Antibody variants against a Bacillaceae sulfurtransferase

This site on a Bacillaceae sulfurtransferase mixes exposed tyrosines with charged side chains and open backbone. An antibody has to cover the rings while leaving the polar groups with partners. Every structure here is computed, and every verdict on binding is read from a modelled interface rather than measured.

The target sequence is MFIYTVSAIGAGLLYMLYKRYVPVLGVPCREDFSDQLDSNDILLDIRDYNVASKNPINGSYSIPAAYLLRYMEEIPGKQVHIVASDRLEKNWAIRVLRKKGYRVIGYSLAGCGCQ

The starting Fv is VH: EVQLVESGGGLVQPGGSLRLSCAASGFSIRGYVMNWVRQAPGKGLEWVGEIRYIGYKDTTHYAESVKGRFTISRDDSKNSLYLQMNSLKTEDTAVYYCARIKPIYSESDNPDDLEDPWGQGTTVTVSS VL: DIVMTQTPLSLSVTPGQPASISCKSSQSLLFYNGRNALNWVLQKPGQSPQRLIYEASNRDSGVPDRFSGSGSGTDFTLKISRVEAEDVGVYYCMQWLDQPTFGQGTKLEIK

This is the structural model for those sequences.
């Protein structure tokens, strides 16, 4: 009983760390996204409105991460390129979008690029 | 400092129309989700609707109780938010507030961006 | 819609005594980054609502440290360690994770 309880707690902690820190695979980082998007692709800016308003991205559809679950169905297409502030934000957004049937074709990090 | 000031309230008969205004200062409303919230006399707070800019146009959402009758708009040149109320009912009698409300703040938020200002409110009375 | 339930709905407190207000949500308000989409708002008599606590536990600027917020997920508490006359008003919890909803309000009065 003690061994099973400790193992269950350990597995739960590892799972939470995995979800928090492990990058979502199969989504490339792209700094030159504007040149690679076709007319059916959506440039989705998931940064907070205050950040996005100070450094607007021309042609983007703005839905901050905090609102994504609420407004995701308003996105006018199923293929998206994400612009995010940090890796935790983009990792979560990619997981949520894929779960709802969106194809995330790439991402950009506005503060630090693809380094 | 950030500030919101409502105006345009008054007495109106059922079936009438009224337009409320909300002037913002200290921040650009274009960069935020802006809300209308109302409070009927002696009652609690009720969300009315919201407007947000999505990069090239605005989108709006409304509480079911006002959908189809109320319209939220904004004017960037005046940094102002509007609530057009049509087909008013006695149940719409309330103090109307505009508010900037943000659900979750990021680690990098500017201290000025941590505010959720509410206006002072404007009173709408719908009675015959 | 996320239903917010406050208890008690009315509270009469002798000055200097503590007060506690409970707020329960019908769904978890915990976001992926460990923060809760739960605010406490005070409406003093004759005034507009003013935020006291954001993200469950953070006091706004100028809010006395006798106010504290706690809780996570679905159960939240606002505490006032020593109630003062200026604390009278109606306290609302509110969530903004989804379409905004408010608790019924707790009216705090001085005995």
């Amino acid at each position: 009983m003690f061994i099973y309880t400790v193992s269950a707690i350990g597995a739960g902690l590892l799972y939470m760390l995995y979800k928090r820190y492990v990058p979502v695979l199969g989504v490339p980082c792209r700094e030159d996204f504007s040149d690679q998007l076709d007319s059916n692709d959506i440039l989705l800016d998931i940064r907070d409105y205050n950040v996005a308003s100070k450094n607007p991205i021309n042609g983007s559809y703005s839905i901050p991460a905090a609102y994504l679950l609420r407004y995701m169905e308003e996105i006018p297409g199923k293929q998206v390129h994400i612009v995010a502030s940090d890796r935790l934000e983009k990792n979560w957004a990619i997981r949520v979008l894929r779960k709802k049937g969106y194809r995330v074709i790439g991402y950009s990090l506005a503060g630090c690029g693809c380094q | 400092e950030v500030q919101l000031v409502e105006s345009g309230g008054g007495l109106v008969q059922p079936g009438g129309s009224l337009r409320l205004s909300c002037a913002a200062s200290g921040f650009s409303i274009r960069g935020y989700v802006m809300n209308w919230v109302r409070q009927a006399p002696g009652k609690g707070l009720e969300w009315v609707g919201e407007i947000r800019y999505i990069g090239y146009k605005d989108t709006t959402h409304y509480a079911e109780s006002v959908k189809g009758r109320f319209t939220i708009s904004r004017d960037d040149s005046k940094n102002s938010l509007y609530l057009q109320m049509n087909s008013l009912k006695t149940e719409d009698t309330a103090v109307y507030y505009c508010a900037r409300i943000k659900p979750i703040y990021s680690e990098s938020d500017n201290p000025d961006d941590l505010e959720d200002p509410w206006g002072q409110g404007t009173t709408v009375t719908v009675s015959s | 819609d996320i239903v917010m339930t406050q208890t008690p709905l009315s509270l009469s407190v002798t000055p200097g005594q503590p007060a506690s207000i409970s707020c329960k949500s019908s769904q978890s308000l915990l976001f992926y980054n460990g923060r809760n989409a739960l605010n406490w708002v005070l409406q003093k008599p004759g005034q507009s609502p003013q935020r006291l606590i954001y993200e469950a536990s953070n006091r706004d600027s100028g809010v006395p440290d006798r106010f504290s917020g706690s809780g996570s997920g679905t159960d939240f508490t606002l505490k006032i360690s020593r109630v003062e006359a200026e604390d009278v008003g109606v306290y609302y919890c509110m969530q903004w994770l989804d379409q905004p909803t408010f608790g019924q309000g707790t009216k705090l009065e001085i005995k």

Numbering is sequential along each chain. Antibody residues are marked heavy or light, and unmarked residues belong to the target.

The first candidate makes light Y32->S in CDR-L1, where the tyrosine lies against L88, E89 and W92. Binding drops, per the model. No reliable pose emerges, but serine is probably too small to cover this largely hydrophobic patch.

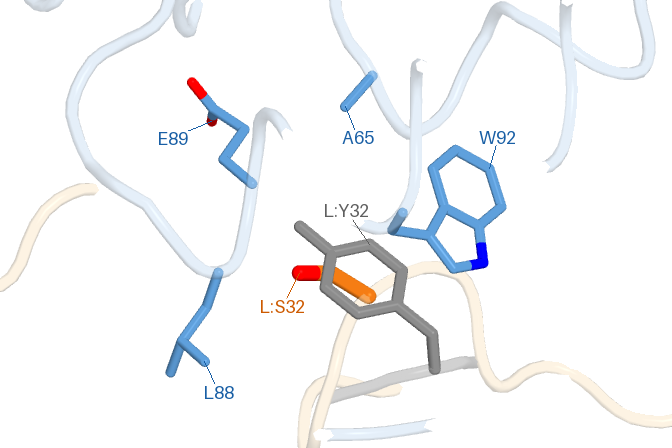
Light Y32->S near L88, E89 and W92, with the old side chain gray, the new one orange and target residues blue. Each close-up shows one of several predicted models, with close polar atoms joined by dashes; the text counts only contacts that most of the models share.

Next come heavy E50->Y and R52->K in CDR-H2. The glutamate pairs with R70 and hydrogen-bonds to Y71, while the arginine touches Y49, Y71, E74 and the S62 backbone. The antibody shows a large predicted loss in affinity. Its placement is uncertain, and removing the R70 salt bridge is only one possible cause.

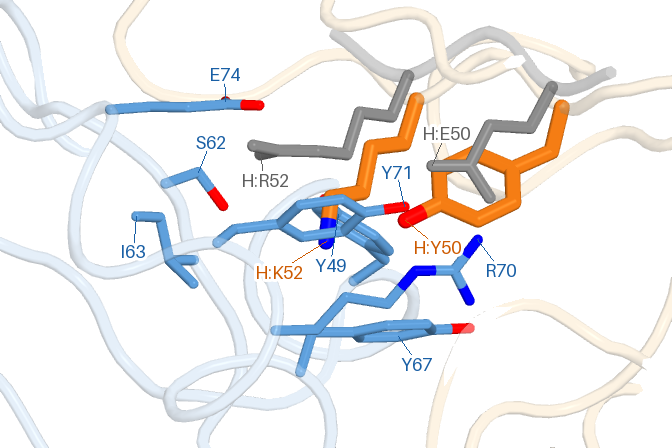
Heavy E50->Y and R52->K, laid onto the earlier pose near Y49, R70, Y71 and E74.

Heavy R52->M changes that arginine alone. Predicted affinity increases, making this the running best. Methionine gives up the polar bonds and nestles against Y49, Y67 and Y71, which suggests that these rings suit a flexible, nonpolar partner.

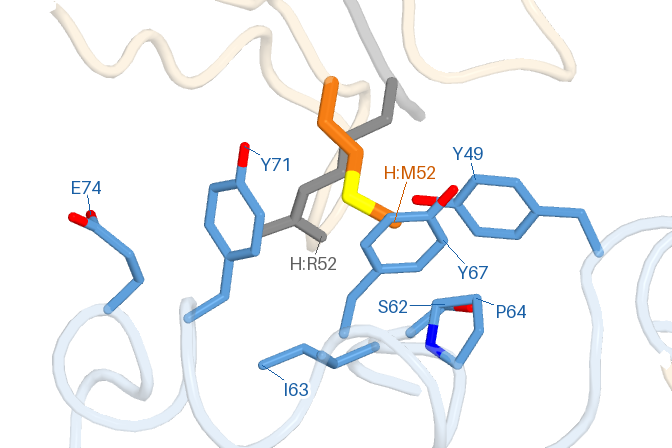
Heavy R52->M among Y49, Y67 and Y71.

The next candidate changes that methionine with heavy M52->Q and adds heavy I101->R and D112->E in CDR-H3. The isoleucine only grazes Y67, and the aspartate has no steady contact. The complex is expected to form more readily, so all three carry forward. Glutamine hydrogen-bonds to Y49 and arginine to Y67, while the glutamate finds no lasting partner. The new bonds may help, but the credit cannot be divided.

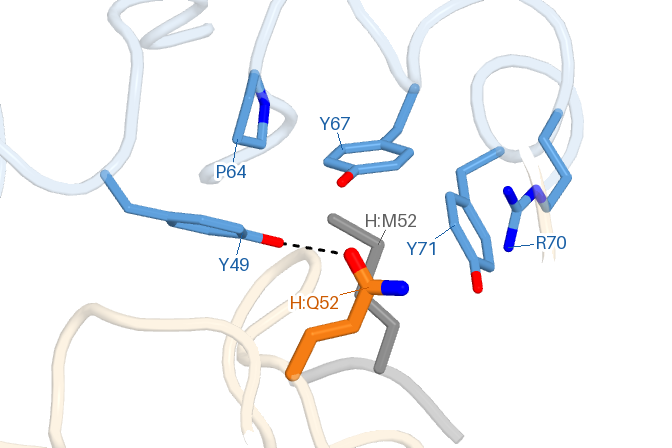
Heavy M52->Q near Y49, Y67 and Y71.

Light Q99->P replaces a CDR-L3 glutamine that brushes R70. Modelled binding drops. Proline brushes R70 too, and heavy S106 gains a hydrogen bond to D86, so the contacts do not explain the loss.

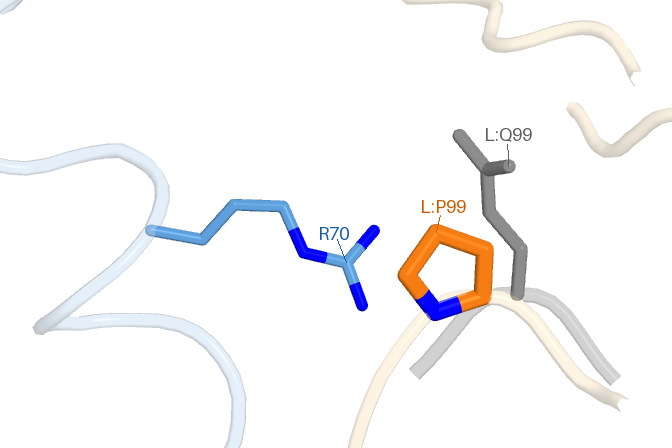
Light Q99->P beside R70.

Heavy I54->F enlarges a CDR-H2 residue resting on Y71. The model shows a large loss in affinity relative to the running best. The ring reaches Y49, I63, P64, Y67 and Y71, but backbone hydrogen bonds from heavy Y53 to Y49 and heavy G55 to S62 disappear. The extra bulk probably pries the loop out of register.

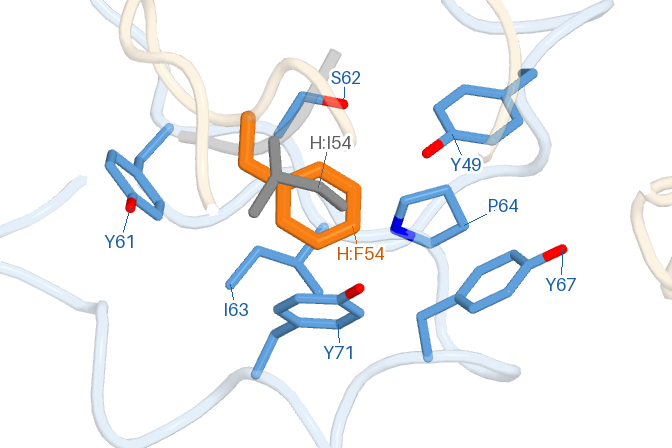
Heavy I54->F among Y49, I63, P64, Y67 and Y71.

Heavy Q52->M and light Q99->P now come together, replacing the glutamines that bond to Y49 and brush R70, respectively. Computed affinity increases, and both join the running best. Methionine again contacts all three tyrosines, while proline makes no steady contact. Elsewhere, heavy S106 reaches D86 and L88, heavy E107 pairs with R20, and heavy D113 loses its salt bridge to K54. Since proline alone scores as a loss, methionine is the likelier contributor, though the two may act jointly.

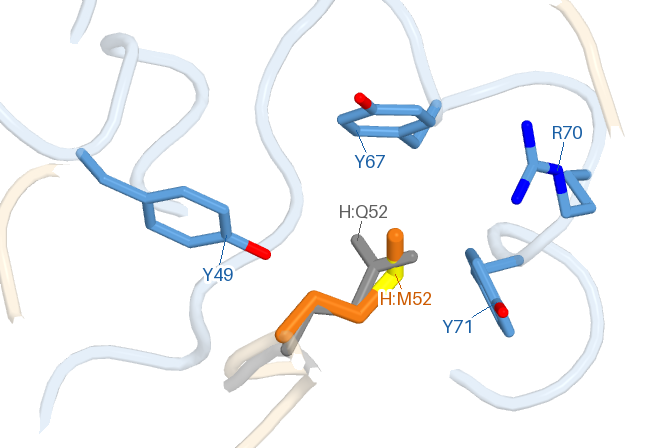
Heavy Q52->M among Y49, Y67 and Y71.

Heavy M52->D and G55->L alter that methionine and the glycine whose backbone bonds to S62. The complex is predicted to form far less readily, and no dependable pose results. Burying a carboxylate among the rings and crowding the glycine's position could each be costly.

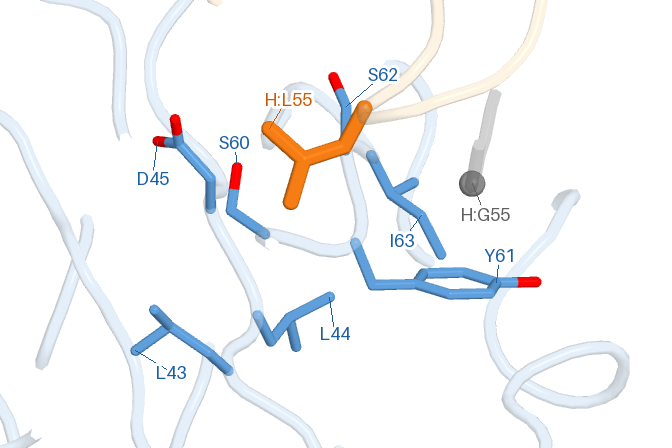
Heavy G55->L, laid onto the earlier pose near S60, Y61 and S62.

Heavy I54->Y and P103->K replace residues lying against Y71 and D48, respectively. Binding drops sharply, per the model. The new contacts are unresolved, but tyrosine may crowd the loop as phenylalanine seems to, and losing proline may loosen CDR-H3.

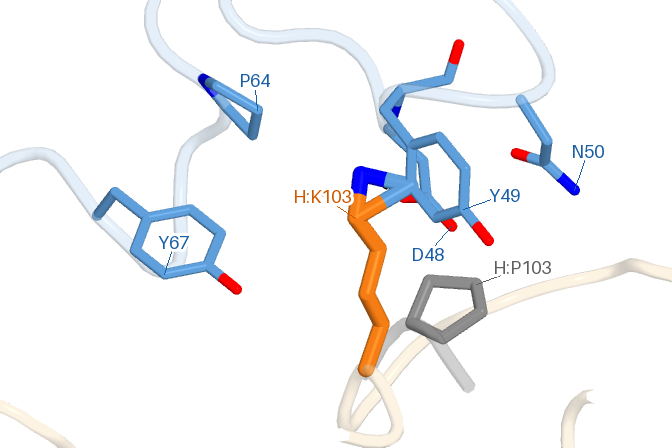
Heavy P103->K near D48, Y49 and N50.

The next candidate combines heavy Y32->F in CDR-H1 with heavy R101->E and Y105->G. The old residues touch N50, Y67 and V51, in that order. The antibody shows a loss in predicted affinity. Glutamate keeps a bond to Y67 and pairs with R70, but the other two positions disengage, and the pose shifts, breaking the backbone bond from heavy G31 to N50. These losses plausibly outweigh the new salt bridge.

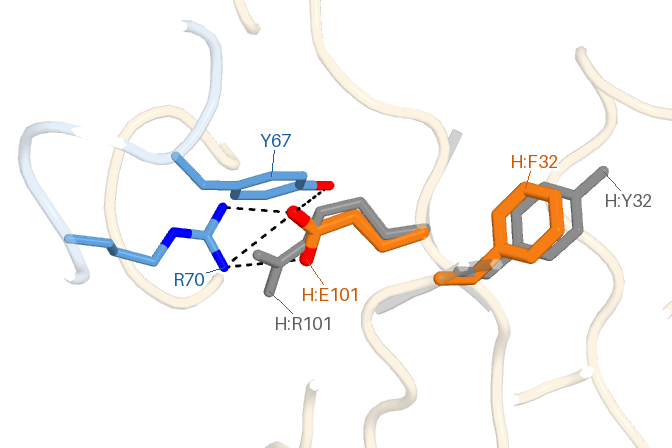
Heavy R101->E and Y32->F with Y67 and R70, the old antibody laid onto the new pose.

Heavy Y32->F, G55->H and Y105->V change the contacts with N50, S62 and V51. Computed affinity decreases steeply. Histidine leans on Y61 and valine meets D48, but phenylalanine has no steady partner, and backbone bonds to N50, Y49 and S62 are gone. That lost network probably matters, though no replacement is isolated here.

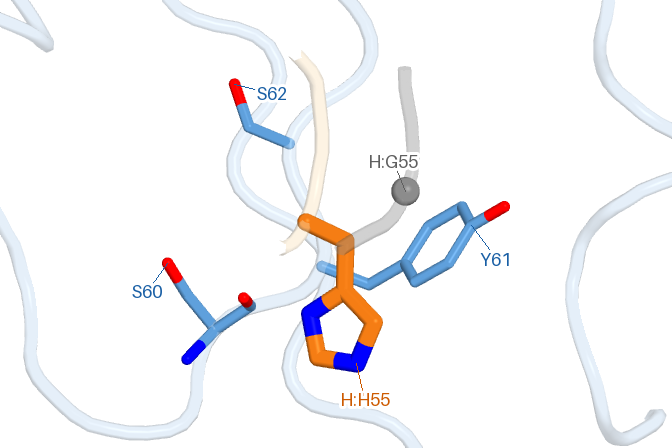
Heavy G55->H beside S60, Y61 and S62.

Heavy S106->H and E112->T replace a serine touching D86 and L88 and a glutamate that by now engages N50 and K54. The complex is expected to form about as readily, and the running best stands. Histidine bonds to D48, threonine holds no contact, and heavy K102 regains a salt bridge to D48. CDR-H3 seems able to trade one set of polar contacts for another.

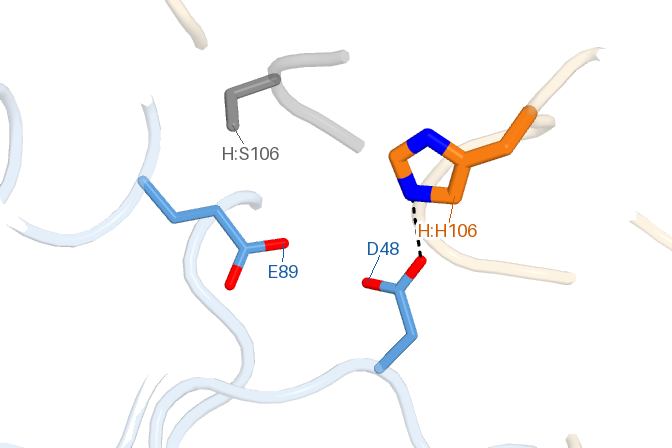
Heavy S106->H near D48 and E89, the old antibody laid onto the new pose.

Heavy G31->F replaces the CDR-H1 glycine bonded backbone to backbone with N50. Modelled binding drops sharply. The ring settles on S53, the backbone bond goes, and heavy S106 lets go of D86 and L88. A bulky side chain probably prevents the close approach that glycine allows.

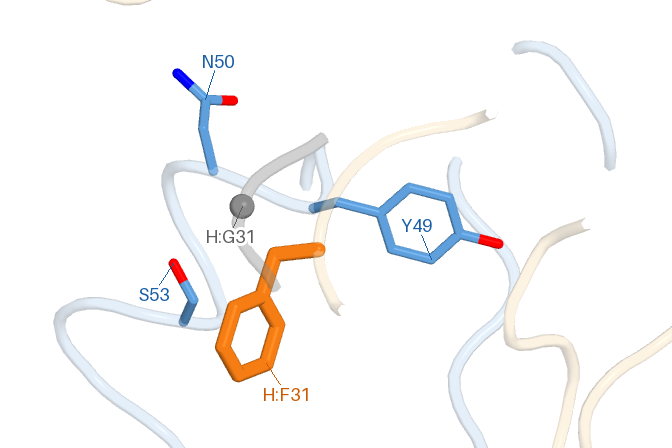
Heavy G31->F near Y49, N50 and S53.

Heavy G55->H, on its own, changes the glycine paired with S62. The antibody shows a large predicted loss in affinity. Histidine touches Y61 and bonds to the S60 backbone, but the pose moves and the backbone bonds to S62 and N50 break. Every candidate with a side chain here fares badly, suggesting that the loop needs glycine's small size or backbone freedom.

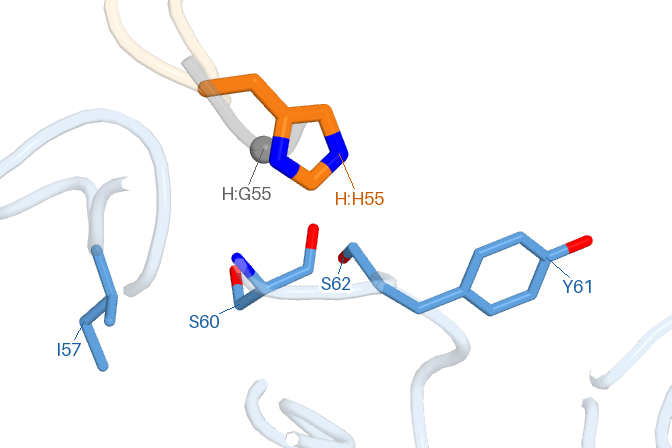
Heavy G55->H near S60, Y61 and S62, the old antibody laid onto the new pose.

Heavy Y32->E, Y53->L and I104->M replace a tyrosine on N50, a tyrosine on Y49 and S62, and an isoleucine grazing D48. Predicted affinity decreases greatly. In a shifted pose, glutamate has no steady partner, leucine keeps only the backbone bond to Y49, and methionine skims D48 and A66. Losing the packing of both rings is a plausible cause.

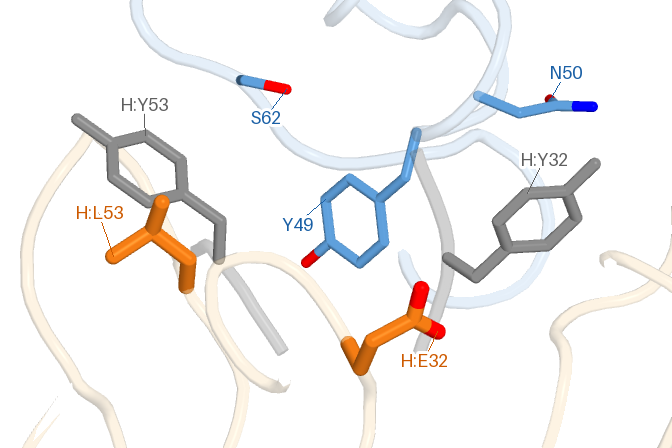
Heavy Y53->L and Y32->E near Y49, N50 and S62.

The best design overall is the seventh candidate, which differs from the start by heavy R52->M, I101->R and D112->E and light Q99->P. Its interface is confidently modelled, and its predicted binding is far better than the start's.

Its sequence is VH: EVQLVESGGGLVQPGGSLRLSCAASGFSIRGYVMNWVRQAPGKGLEWVGEIMYIGYKDTTHYAESVKGRFTISRDDSKNSLYLQMNSLKTEDTAVYYCARRKPIYSESDNPEDLEDPWGQGTTVTVSS VL: DIVMTQTPLSLSVTPGQPASISCKSSQSLLFYNGRNALNWVLQKPGQSPQRLIYEASNRDSGVPDRFSGSGSGTDFTLKISRVEAEDVGVYYCMQWLDPPTFGQGTKLEIK

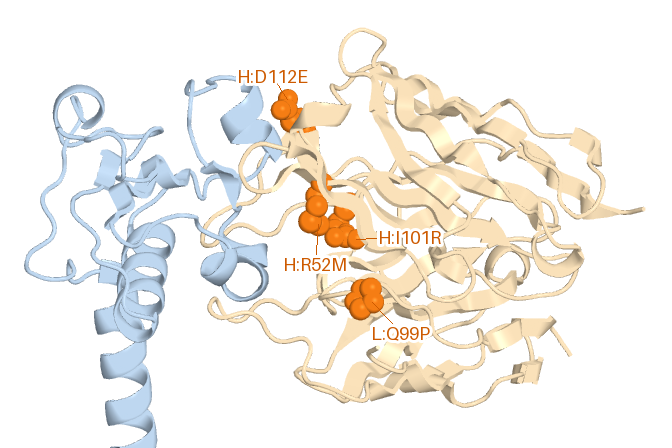
The final complex, with the target pale blue, the antibody pale orange and side chains that differ from the start as orange spheres.

For this target, the predictions favor a flexible, nonpolar side chain at heavy 52 against Y49, Y67 and Y71, flanked by isoleucine at heavy 54 and, less certainly, arginine at heavy 101. They favor glycines at heavy 31 and 55, where backbone meets backbone at N50 and S62. Tyrosine is preferred at light 32 against W92, and probably at heavy 32, 53 and 105, although those change only in combination. The polar contacts at heavy 106 and 112 look negotiable. The models disfavor rings at heavy 54, bulk at either glycine and, more generally, new side-chain contacts bought at the cost of backbone hydrogen bonds.